Interviewer: The target is a CheW-like domain-containing protein from Heyndrickxia, and the binder is a nanobody.
Target sequence: MKSNYVIFRVGDNDFGIEIQYVISIEKVTEITCLPQMPDYIKGITNLRGQMKGVIDAATLLFNQSIEIDESTRFLLLDIHQSDIALMVSKTNEILSIDEEEIKPIDSINATSEIFKGVALIDNRMISILNIEKLLSTLDALETVSAVHLG
Starting nanobody sequence, the first parent sequence: DVQLVESGGGSVQAGGSLRLSCAASGKTPDILLMGWFRQAPGKEREGVAAGDLYRGKTYYADSVKGRFTVSLDNAENTVYLQMNSLKPEDTALYYCAAGNSFEVDENWNFRVDYWGQGTQVTVSS

Predicted starting complex, target first:
């Protein structure tokens, strides 16, 4: 069974998420920092009149920061009332990946709930994220919702 | 940057058929929808048909349903419009359009991030 994945870069690493979770791929807009937030919360941004919480993918996955440039993108996610934008270093492509090509991580002795596995496509290693599981563990989603109400 | 290149326009008699094509060139990983708009002389631009590159959804204006078919080749980032049973009122400049969002409003318009130059379709009686 093949599914389409948005392939994006965070630092030197390639990741994929299922396209069903992506509403749009946006150029970066001005981000307003929020005090007293976990480091992975970059802040909030206004996307076409709607406020979105910005998660820095490099901070979330590697405790680093993305340097914003012309390639930087927001992946607006269809998760948690669609108020989350994942900031990534760039979007590479959209690939159709067969489930058989995704090698589960539990055979590699790694945290399995936030990864669906690793795919080797055209000699590139792509880590396939379970984006719903990854985001479900973050307390910041409640905080971002509270700011949206304020 | 992305450029949209249309082809396939021309003149045809009523009842005839035309096939438009539009290819996106350049760096295109952000394009999620492609489609067609048209503008007749003295009228506002209107949506005609659109297709979702990756999820298989298509959208049509009521005035063209059953006569026009949109199809997509996502490997080539190309959208086609097969126009059958053409009428004089289909005469217009047809624009290829692409967007980087899957969102489509209740009137089947989508946010257009890239426009083509347009290709003329003329239907004579």
């Amino acid at each position: 069974m093949k599914s389409n994945y948005v392939i994006f870069r965070v630092g030197d690493n390639d990741f994929g998420i299922e396209i069903q979770y992506v509403i749009s791929i946006e150029k970066v807009t001005e981000i307003t920092c929020l005090p007293q937030m976990p480091d992975y919360i970059k802040g909030i941004t206004n996307l076409r009149g709607q406020m979105k919480g910005v998660i820095d993918a490099a901070t979330l996955l590697f405790n680093q920061s993305i340097e914003i440039d012309e390639s930087t993108r927001f992946l607006l996610l269809d998760i948690h009332q669609s108020d989350i934008a994942l900031m990534v270093s760039k979007t590479n492509e959209i690939l159709s990946i067969d489930e058989e090509e995704i090698k589960p991580i539990d055979s590699i002795n790694a945290t399995s709930e936030i990864f669906k596995g690793v795919a080797l496509i055209d000699n590139r290693m792509i880590s396939i994220l379970n984006i719903e599981k990854l985001l479900s563990t973050l307390d910041a989603l409640e905080t971002v919702s509270a700011v949206h109400l304020g | 940057d992305v450029q949209l290149v249309e082809s396939g326009g021309g003149s045809v008699q009523a009842g005839g058929s035309l096939r438009l094509s539009c290819a996106a060139s350049g760096k295109t990983p952000d394009i999620l929808l492609m489609g067609w708009f048209r503008q007749a002389p003295g009228k506002e631009r209107e949506g005609v048909a659109a297709g979702d590159l990756y999820r298989g959804k298509t959208y049509y204006a009521d005035s063209v349903k059953g006569r026009f078919t949109v199809s997509l080749d996502n490997a080539e980032n190309t959208v086609y419009l097969q126009m059958n049973s053409l009428k004089p009122e289909d005469t217009a400049l047809y624009y290829c359009a692409a967007g980087n969002s899957f969102e489509v409003d209740e009137n089947w318009n989508f946010r257009v991030d890239y426009w083509g130059q347009g290709t003329q379709v003329t239907v004579s009686s």
Everything said here about structure and binding comes from computer predictions, not from measurements. Step 1 is P29A + L33A, both in CDR1. How does it do?

Designer: It ranks worse, so the parent sequence stays. Pro29 only grazes the target's Ile25 and the stretch from Thr91 to Ile94, and Ala29 does much the same. Leu33 has no steady target contact before or after. Arg55 of the binder even gains hydrogen bonds to the backbone of the target's Ile19 and Val22. The contacts therefore don't explain the drop, and the pair leaves open which mutation causes it.

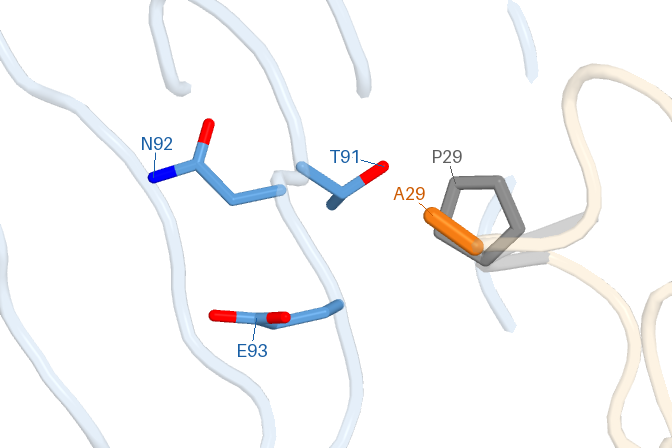
Close-up of P29A, with the old side chain gray, the new one orange and the target's Thr91, Asn92 and Glu93 blue. These views use one predicted model apiece and draw its polar contacts as dashes; only those that persist from model to model count as bonds in the text.

Interviewer: Step 2 moves to CDR3 with N100S + R111W. What happens?

Designer: Predicted affinity is higher, and the double mutant becomes the parent sequence. Asn100 pairs backbone to backbone with the target's Ile25. Ser100 keeps that pairing, and its side chain adds hydrogen bonds to the Ile25 backbone and to the target's Arg48. Arg111 has a salt bridge with the target's Glu26 but also sits near Arg48, another positive charge. Trp111 gives up the salt bridge and only skims Arg48. Relief from that like-charge contact may help, though the two mutations aren't separated.

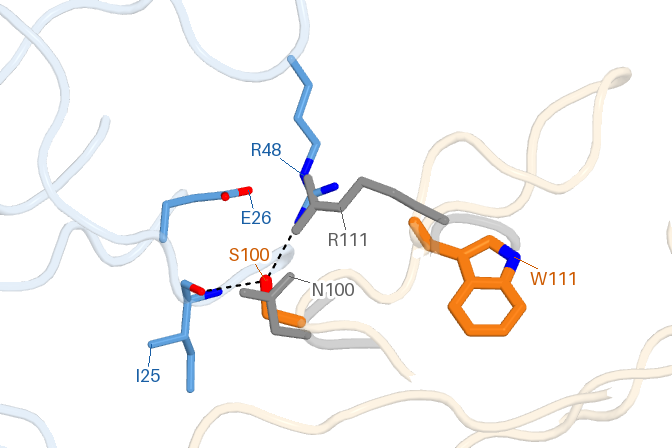
Close-up of N100S and R111W beside the target's Ile25, Glu26 and Arg48.

Interviewer: Step 3 goes back to CDR1: P29A + D30E. Pro29 sits at the edge of the contact, while Asp30 bridges to the target's Arg73.

Designer: This one ranks better and is carried forward. Glu30 keeps Asp30's salt bridge with Arg73, its hydrogen bond to the target's Thr91 and its packing against Ile25, and it now packs against Arg73 too. The longer acidic side chain plausibly allows that extra contact. Ala29 touches slightly less than Pro29 did. Since P29A is part of a better-ranked pair here, L33A looks the likelier problem in step 1, but that is only an inference.

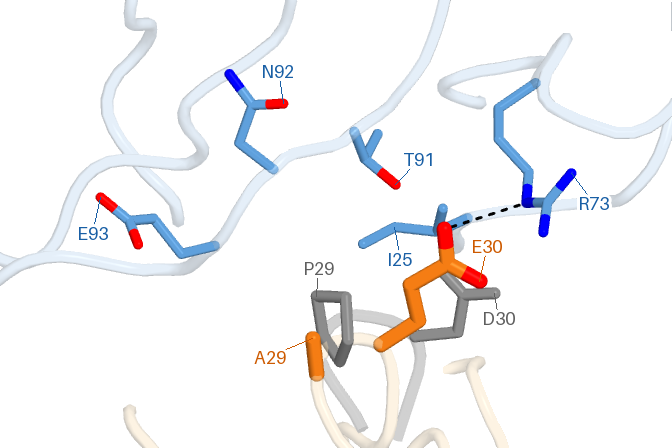
Close-up of P29A and D30E with the target's Ile25, Arg73, Thr91, Asn92 and Glu93.

Interviewer: Step 4 changes four residues: L32I + Y54Q + R55H + F102Y, spread over CDR1, CDR2 and CDR3.

Designer: It ranks far worse, and the parent sequence stays. In the parent, Leu32 packs against the target's Ile25, Tyr54 against Ile19 and Ile94, and Phe102 against Ile19, Val22 and Ile23. With all four mutations, the prediction no longer settles on a dependable pose, so there are no new contacts to read. Swapping aromatic Tyr54 for polar Gln54 on a greasy patch is a reasonable suspect, but nothing here isolates it.

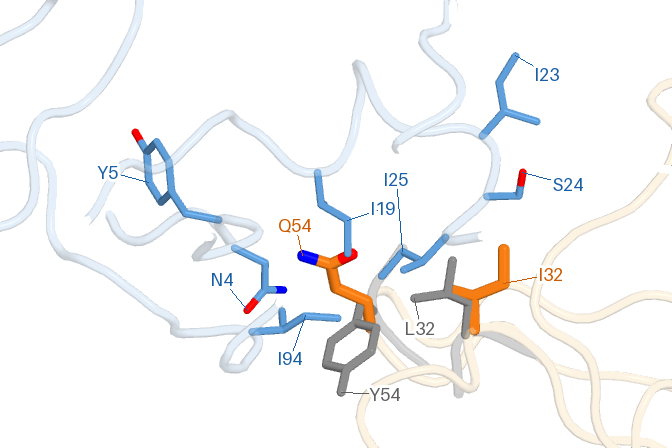
Y54Q and L32I laid onto the parent pose, near target residues including Asn4, Ile19, Ile25 and Ile94.

Interviewer: Step 5 is S100I + F110L, both in CDR3 near the target's Arg48.

Designer: Predicted affinity is far lower, and the parent sequence is kept. Ile100 retains the backbone pairing with the target's Ile25 but loses both side-chain hydrogen bonds, to the Ile25 backbone and to Arg48. Leu110 loses the backbone hydrogen bond to Arg48 that Phe110 makes, along with most of its packing there. Isoleucine's side chain can't hydrogen-bond, which likely contributes.

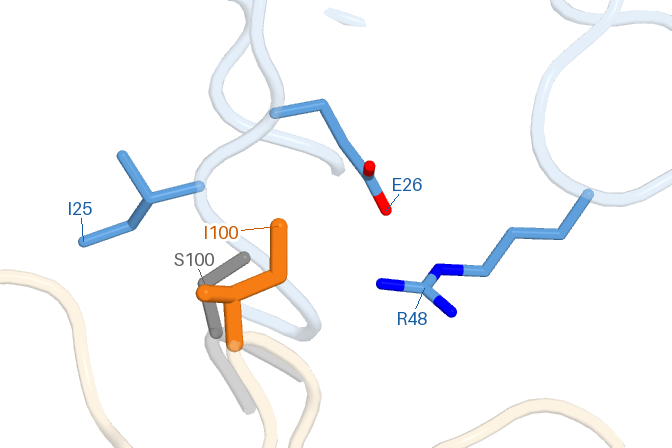
Close-up of S100I beside the target's Ile25, Glu26 and Arg48.

Interviewer: Step 6 is S101G + F102Y, at the centre of CDR3.

Designer: It ranks far worse and is dropped. Tyr102 keeps the backbone pairing with the target's Ile23, but its ring leaves Ile19 and Val22 and packs instead near Ser24, Arg48 and Leu76. Gly101 still makes light contact with Ile23 and Ser24. Arg55 even gains a salt bridge with the target's Asp78. The lost hydrophobic packing may matter, but the new contacts make the size of the fall hard to explain.

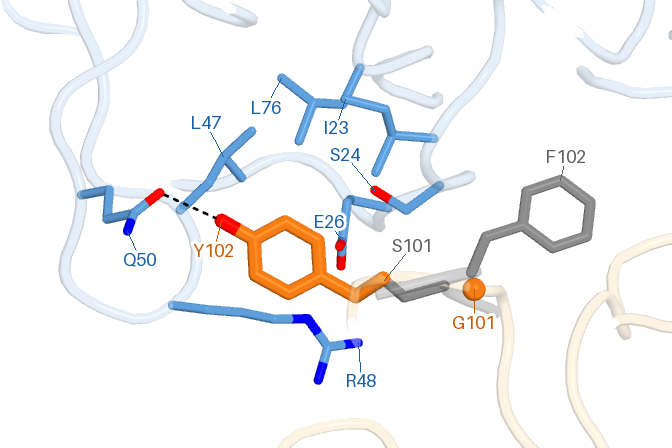
Close-up of S101G and F102Y among target residues including Ile23, Ser24, Arg48 and Leu76.

Interviewer: Step 7 returns to two CDR3 positions with S100M + F110I.

Designer: The ranking is about the same, so the parent sequence stays. Met100 loses the serine's side-chain hydrogen bonds but keeps the backbone pairing with the target's Ile25. Ile110 preserves both the backbone hydrogen bond to Arg48 and the packing on it, which may be what cushions the loss. Glu30 also drops its hydrogen bond to the target's Thr91.

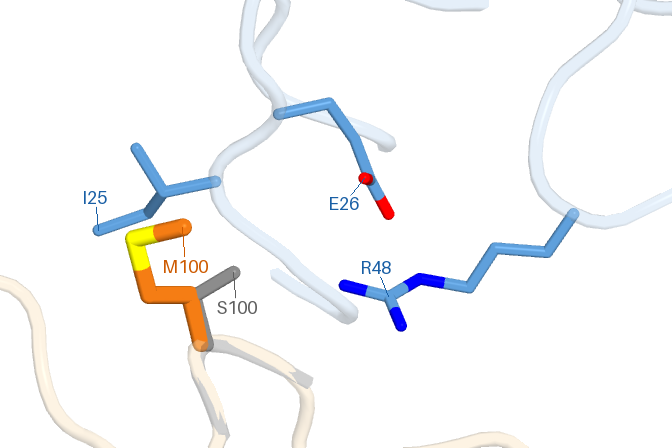
Close-up of S100M beside the target's Ile25, Glu26 and Arg48.

Interviewer: Step 8 is L32R + S101Y. Leu32 is in CDR1, packed on the target's Ile25; Ser101 is in CDR3, lightly touching Ile23, Ser24 and Arg48.

Designer: That ranks far worse, with no trustworthy pose left, and the parent sequence remains. Arg32 puts a charge where a greasy side chain sat, and Tyr101 puts bulk where a small one sat. Either could plausibly disrupt the fit, and the pair doesn't say which.

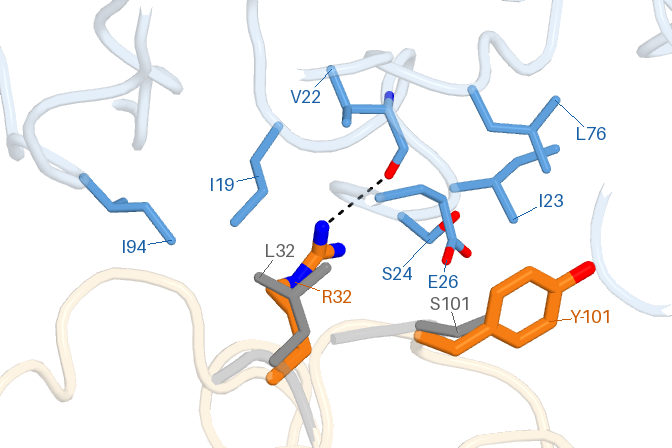
Close-up of L32R and S101Y near target residues including Ile23, Ser24, Glu26 and Ile94.

Interviewer: Step 9 has four mutations: I31L + F102N + E103Q + F110L. The first is in CDR1, the rest in CDR3.

Designer: Predicted affinity is higher, and this becomes the parent sequence. Asn102 gives up Phe102's packing on the target's Ile19 and Val22, but its side chain hydrogen-bonds to the Val22 backbone, while the backbone pairing with Ile23 stays. Gln103 packs on Ile23 as Glu103 did. Leu31 gains a light touch on Ile94, Leu110 keeps its backbone hydrogen bond to Arg48, and Ser101 now packs on Arg48. Asn102's polar side chain suits exposed backbone, a likely but unisolated reason. F110L also appears in step 5, so it is at least tolerated here.

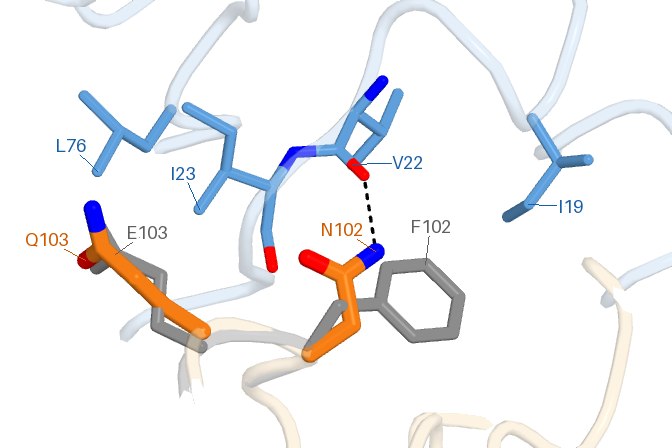
Close-up of F102N and E103Q beside the target's Ile19, Val22, Ile23 and Leu76.

Interviewer: Step 10 is L32Y + S101N, in CDR1 and CDR3.

Designer: It falls far down the ranking, and the parent sequence stays. Leu32 had been packing on the target's Ser24 and Ile25, and Ser101 on Arg48; now no dependable pose emerges. Both replacements are larger and may not fit, but their effects can't be separated.

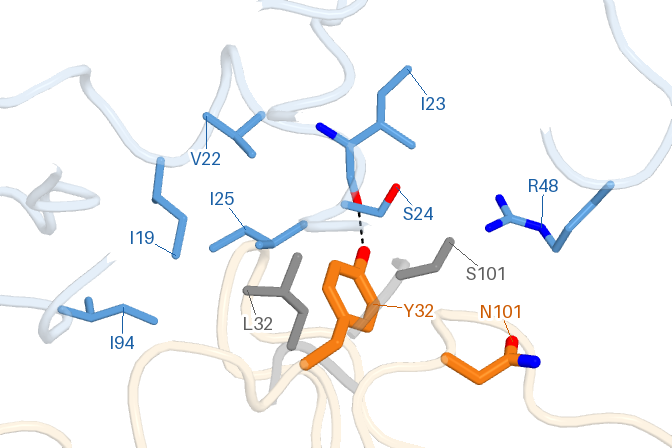
Close-up of L32Y and S101N near target residues including Ser24, Ile25, Arg48 and Ile94.

Interviewer: Step 11 is S101Q + V112W, two CDR3 positions close to the target's Arg48.

Designer: Predicted affinity is far lower, so it isn't kept. Gln101 shifts its packing from Arg48 to Ser24, and Trp112 loses Val112's light touch on Arg48. Around them, Ser100 and Leu110 lose their hydrogen bonds to Arg48, and Gln103 leaves Ile23. Trp111 now packs on Arg48 and Ala29 on Glu93, without making up for it. The added bulk probably disturbs the loop.

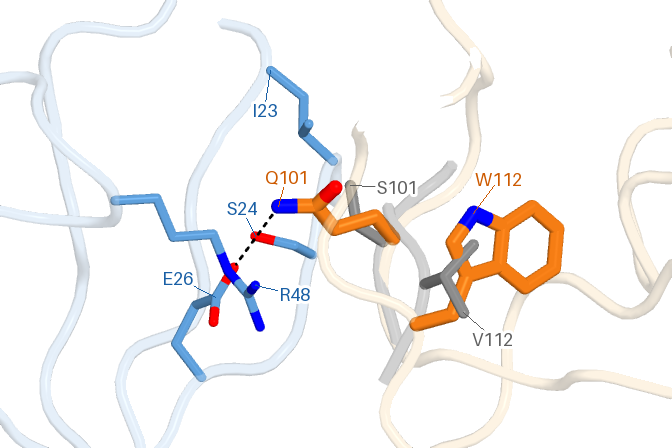
Close-up of S101Q and V112W beside the target's Ile23, Ser24, Glu26 and Arg48.

Interviewer: Step 12 is L31W + N102Y, in CDR1 and CDR3.

Designer: It ranks worse, though not drastically, and the parent sequence holds. Tyr102 packs on the target's Ile19 and Ile23 and keeps the Ile23 backbone pairing, but Asn102's hydrogen bond to the Val22 backbone is gone. Trp31 loses Leu31's slight contact with Ile94. Ser100 also loses its hydrogen bond to Arg48, while Tyr54 gains a backbone one to Asn4. Losing polar contacts may outweigh the extra packing.

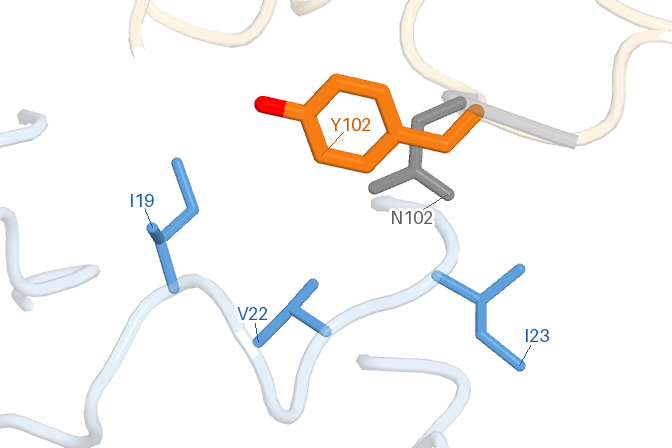
Close-up of N102Y beside the target's Ile19, Val22 and Ile23.

Interviewer: Step 13 is E30D + N102E. The first restores the starting residue in CDR1; the second puts an acid in CDR3.

Designer: The pair ranks far worse, without a reliable pose, and is set aside. Glu30 bridges to the target's Arg73, and Asp30 did the same in the starting design, so N102E is the stronger suspect. It places a negative charge where a neutral amide had been bonding to the Val22 backbone. That remains an inference.

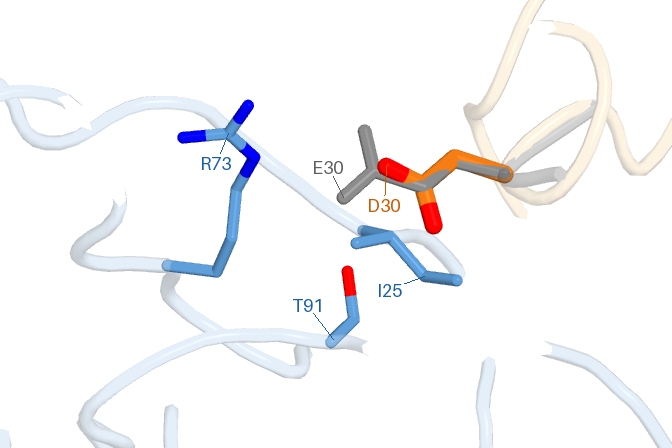
E30D laid onto the parent pose, with the target's Ile25, Arg73 and Thr91.

Interviewer: Step 14 is A29G + Y54Q, in CDR1 and CDR2.

Designer: Again it ranks far worse, the pose is lost, and the parent sequence stays. Ala29 only brushes the target's Asn92, Glu93 and Ile94, whereas Tyr54 packs on Asn4, Ile19 and Ile94. Gln54 lacks the aromatic ring, so it is the likelier cause, and step 4 contains the same mutation.

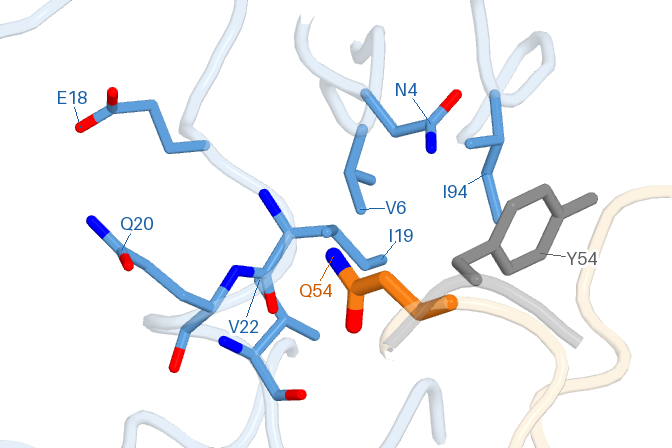
Y54Q laid onto the parent pose, near target residues including Asn4, Ile19, Val22 and Ile94.

Interviewer: Step 15 is S100F + W111R, the second restoring the starting arginine in CDR3.

Designer: Predicted affinity is far lower, and the mutations are not carried forward. Arg111 recovers its salt bridge with the target's Glu26 but is again close to the like-charged Arg48. Phe100 keeps only the backbone pairing with Ile25. Ser101 and Leu110 both lose contact with Arg48. Phenylalanine's bulk and lack of a hydrogen-bonding side chain probably hurt, though the arginine may share the blame.

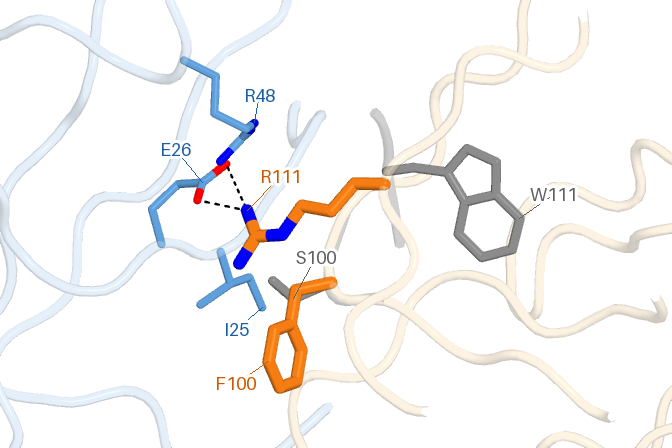
Close-up of S100F and W111R beside the target's Ile25, Glu26 and Arg48.

Interviewer: Step 16 is Y54I + D113Q. Tyr54 is in CDR2, and Asp113, in CDR3, has a salt bridge with the target's Arg48.

Designer: It ranks far worse, with no confident placement, so the parent sequence stands. Ile54 is still greasy but has no aromatic ring, and neutral Gln113 can't form a salt bridge. Either loss could matter.

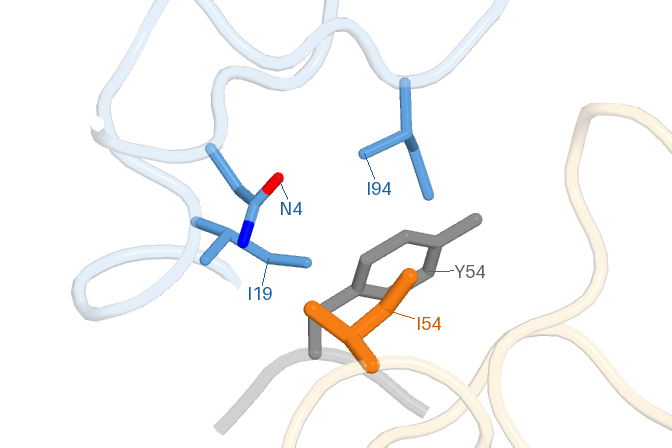
Close-up of Y54I beside the target's Asn4, Ile19 and Ile94.

Interviewer: Which sequence is best overall?

Designer: The one from step 9, which ranks far better than the starting design.
Best sequence: DVQLVESGGGSVQAGGSLRLSCAASGKTAELLLMGWFRQAPGKEREGVAAGDLYRGKTYYADSVKGRFTVSLDNAENTVYLQMNSLKPEDTALYYCAAGSSNQVDENWNLWVDYWGQGTQVTVSS

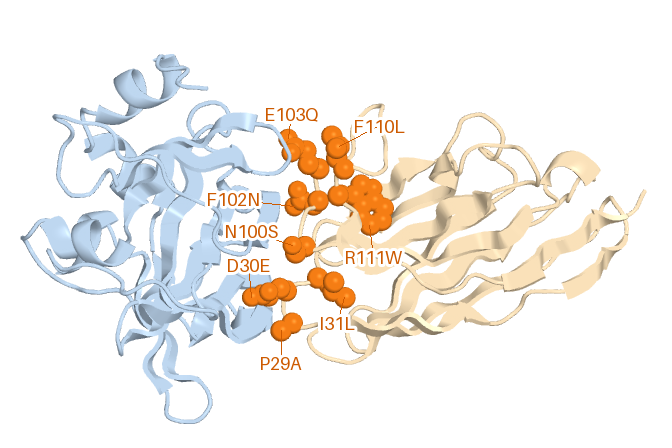
The whole final complex, target pale blue and binder pale orange, with side chains that differ from the start as orange spheres.

Interviewer: So what does this target want from a binder?

Designer: The predictions favor a CDR3 that runs its backbone along the target's Ile23 and Ile25, with small or polar side chains above it. Ser100 suits its place: Ile and Phe appear in far worse designs, although Met is tolerated in one pairing. Ser101 is best left alone, since Gly, Tyr, Asn and Gln all come with large drops, always beside another mutation. At 102, Asn is favored over Phe, Tyr or Glu, but it arrives in a group of four.

In CDR1, an acid at 30 answers the target's Arg73, and Leu32 fills a greasy spot by Ile25; Ile, Arg and Tyr there all accompany large losses. In CDR2, Tyr54 covers Asn4, Ile19 and Ile94, and neither Gln nor Ile appears to replace it. Near the target's Arg48, Asp113 offers a fitting opposite charge, while a positive charge at 111 looks unhelpful.

What to avoid, then, is bulk at 100 and 101, charge at 32, and loss of the ring at 54. Because every step combines mutations, these are leanings rather than proofs.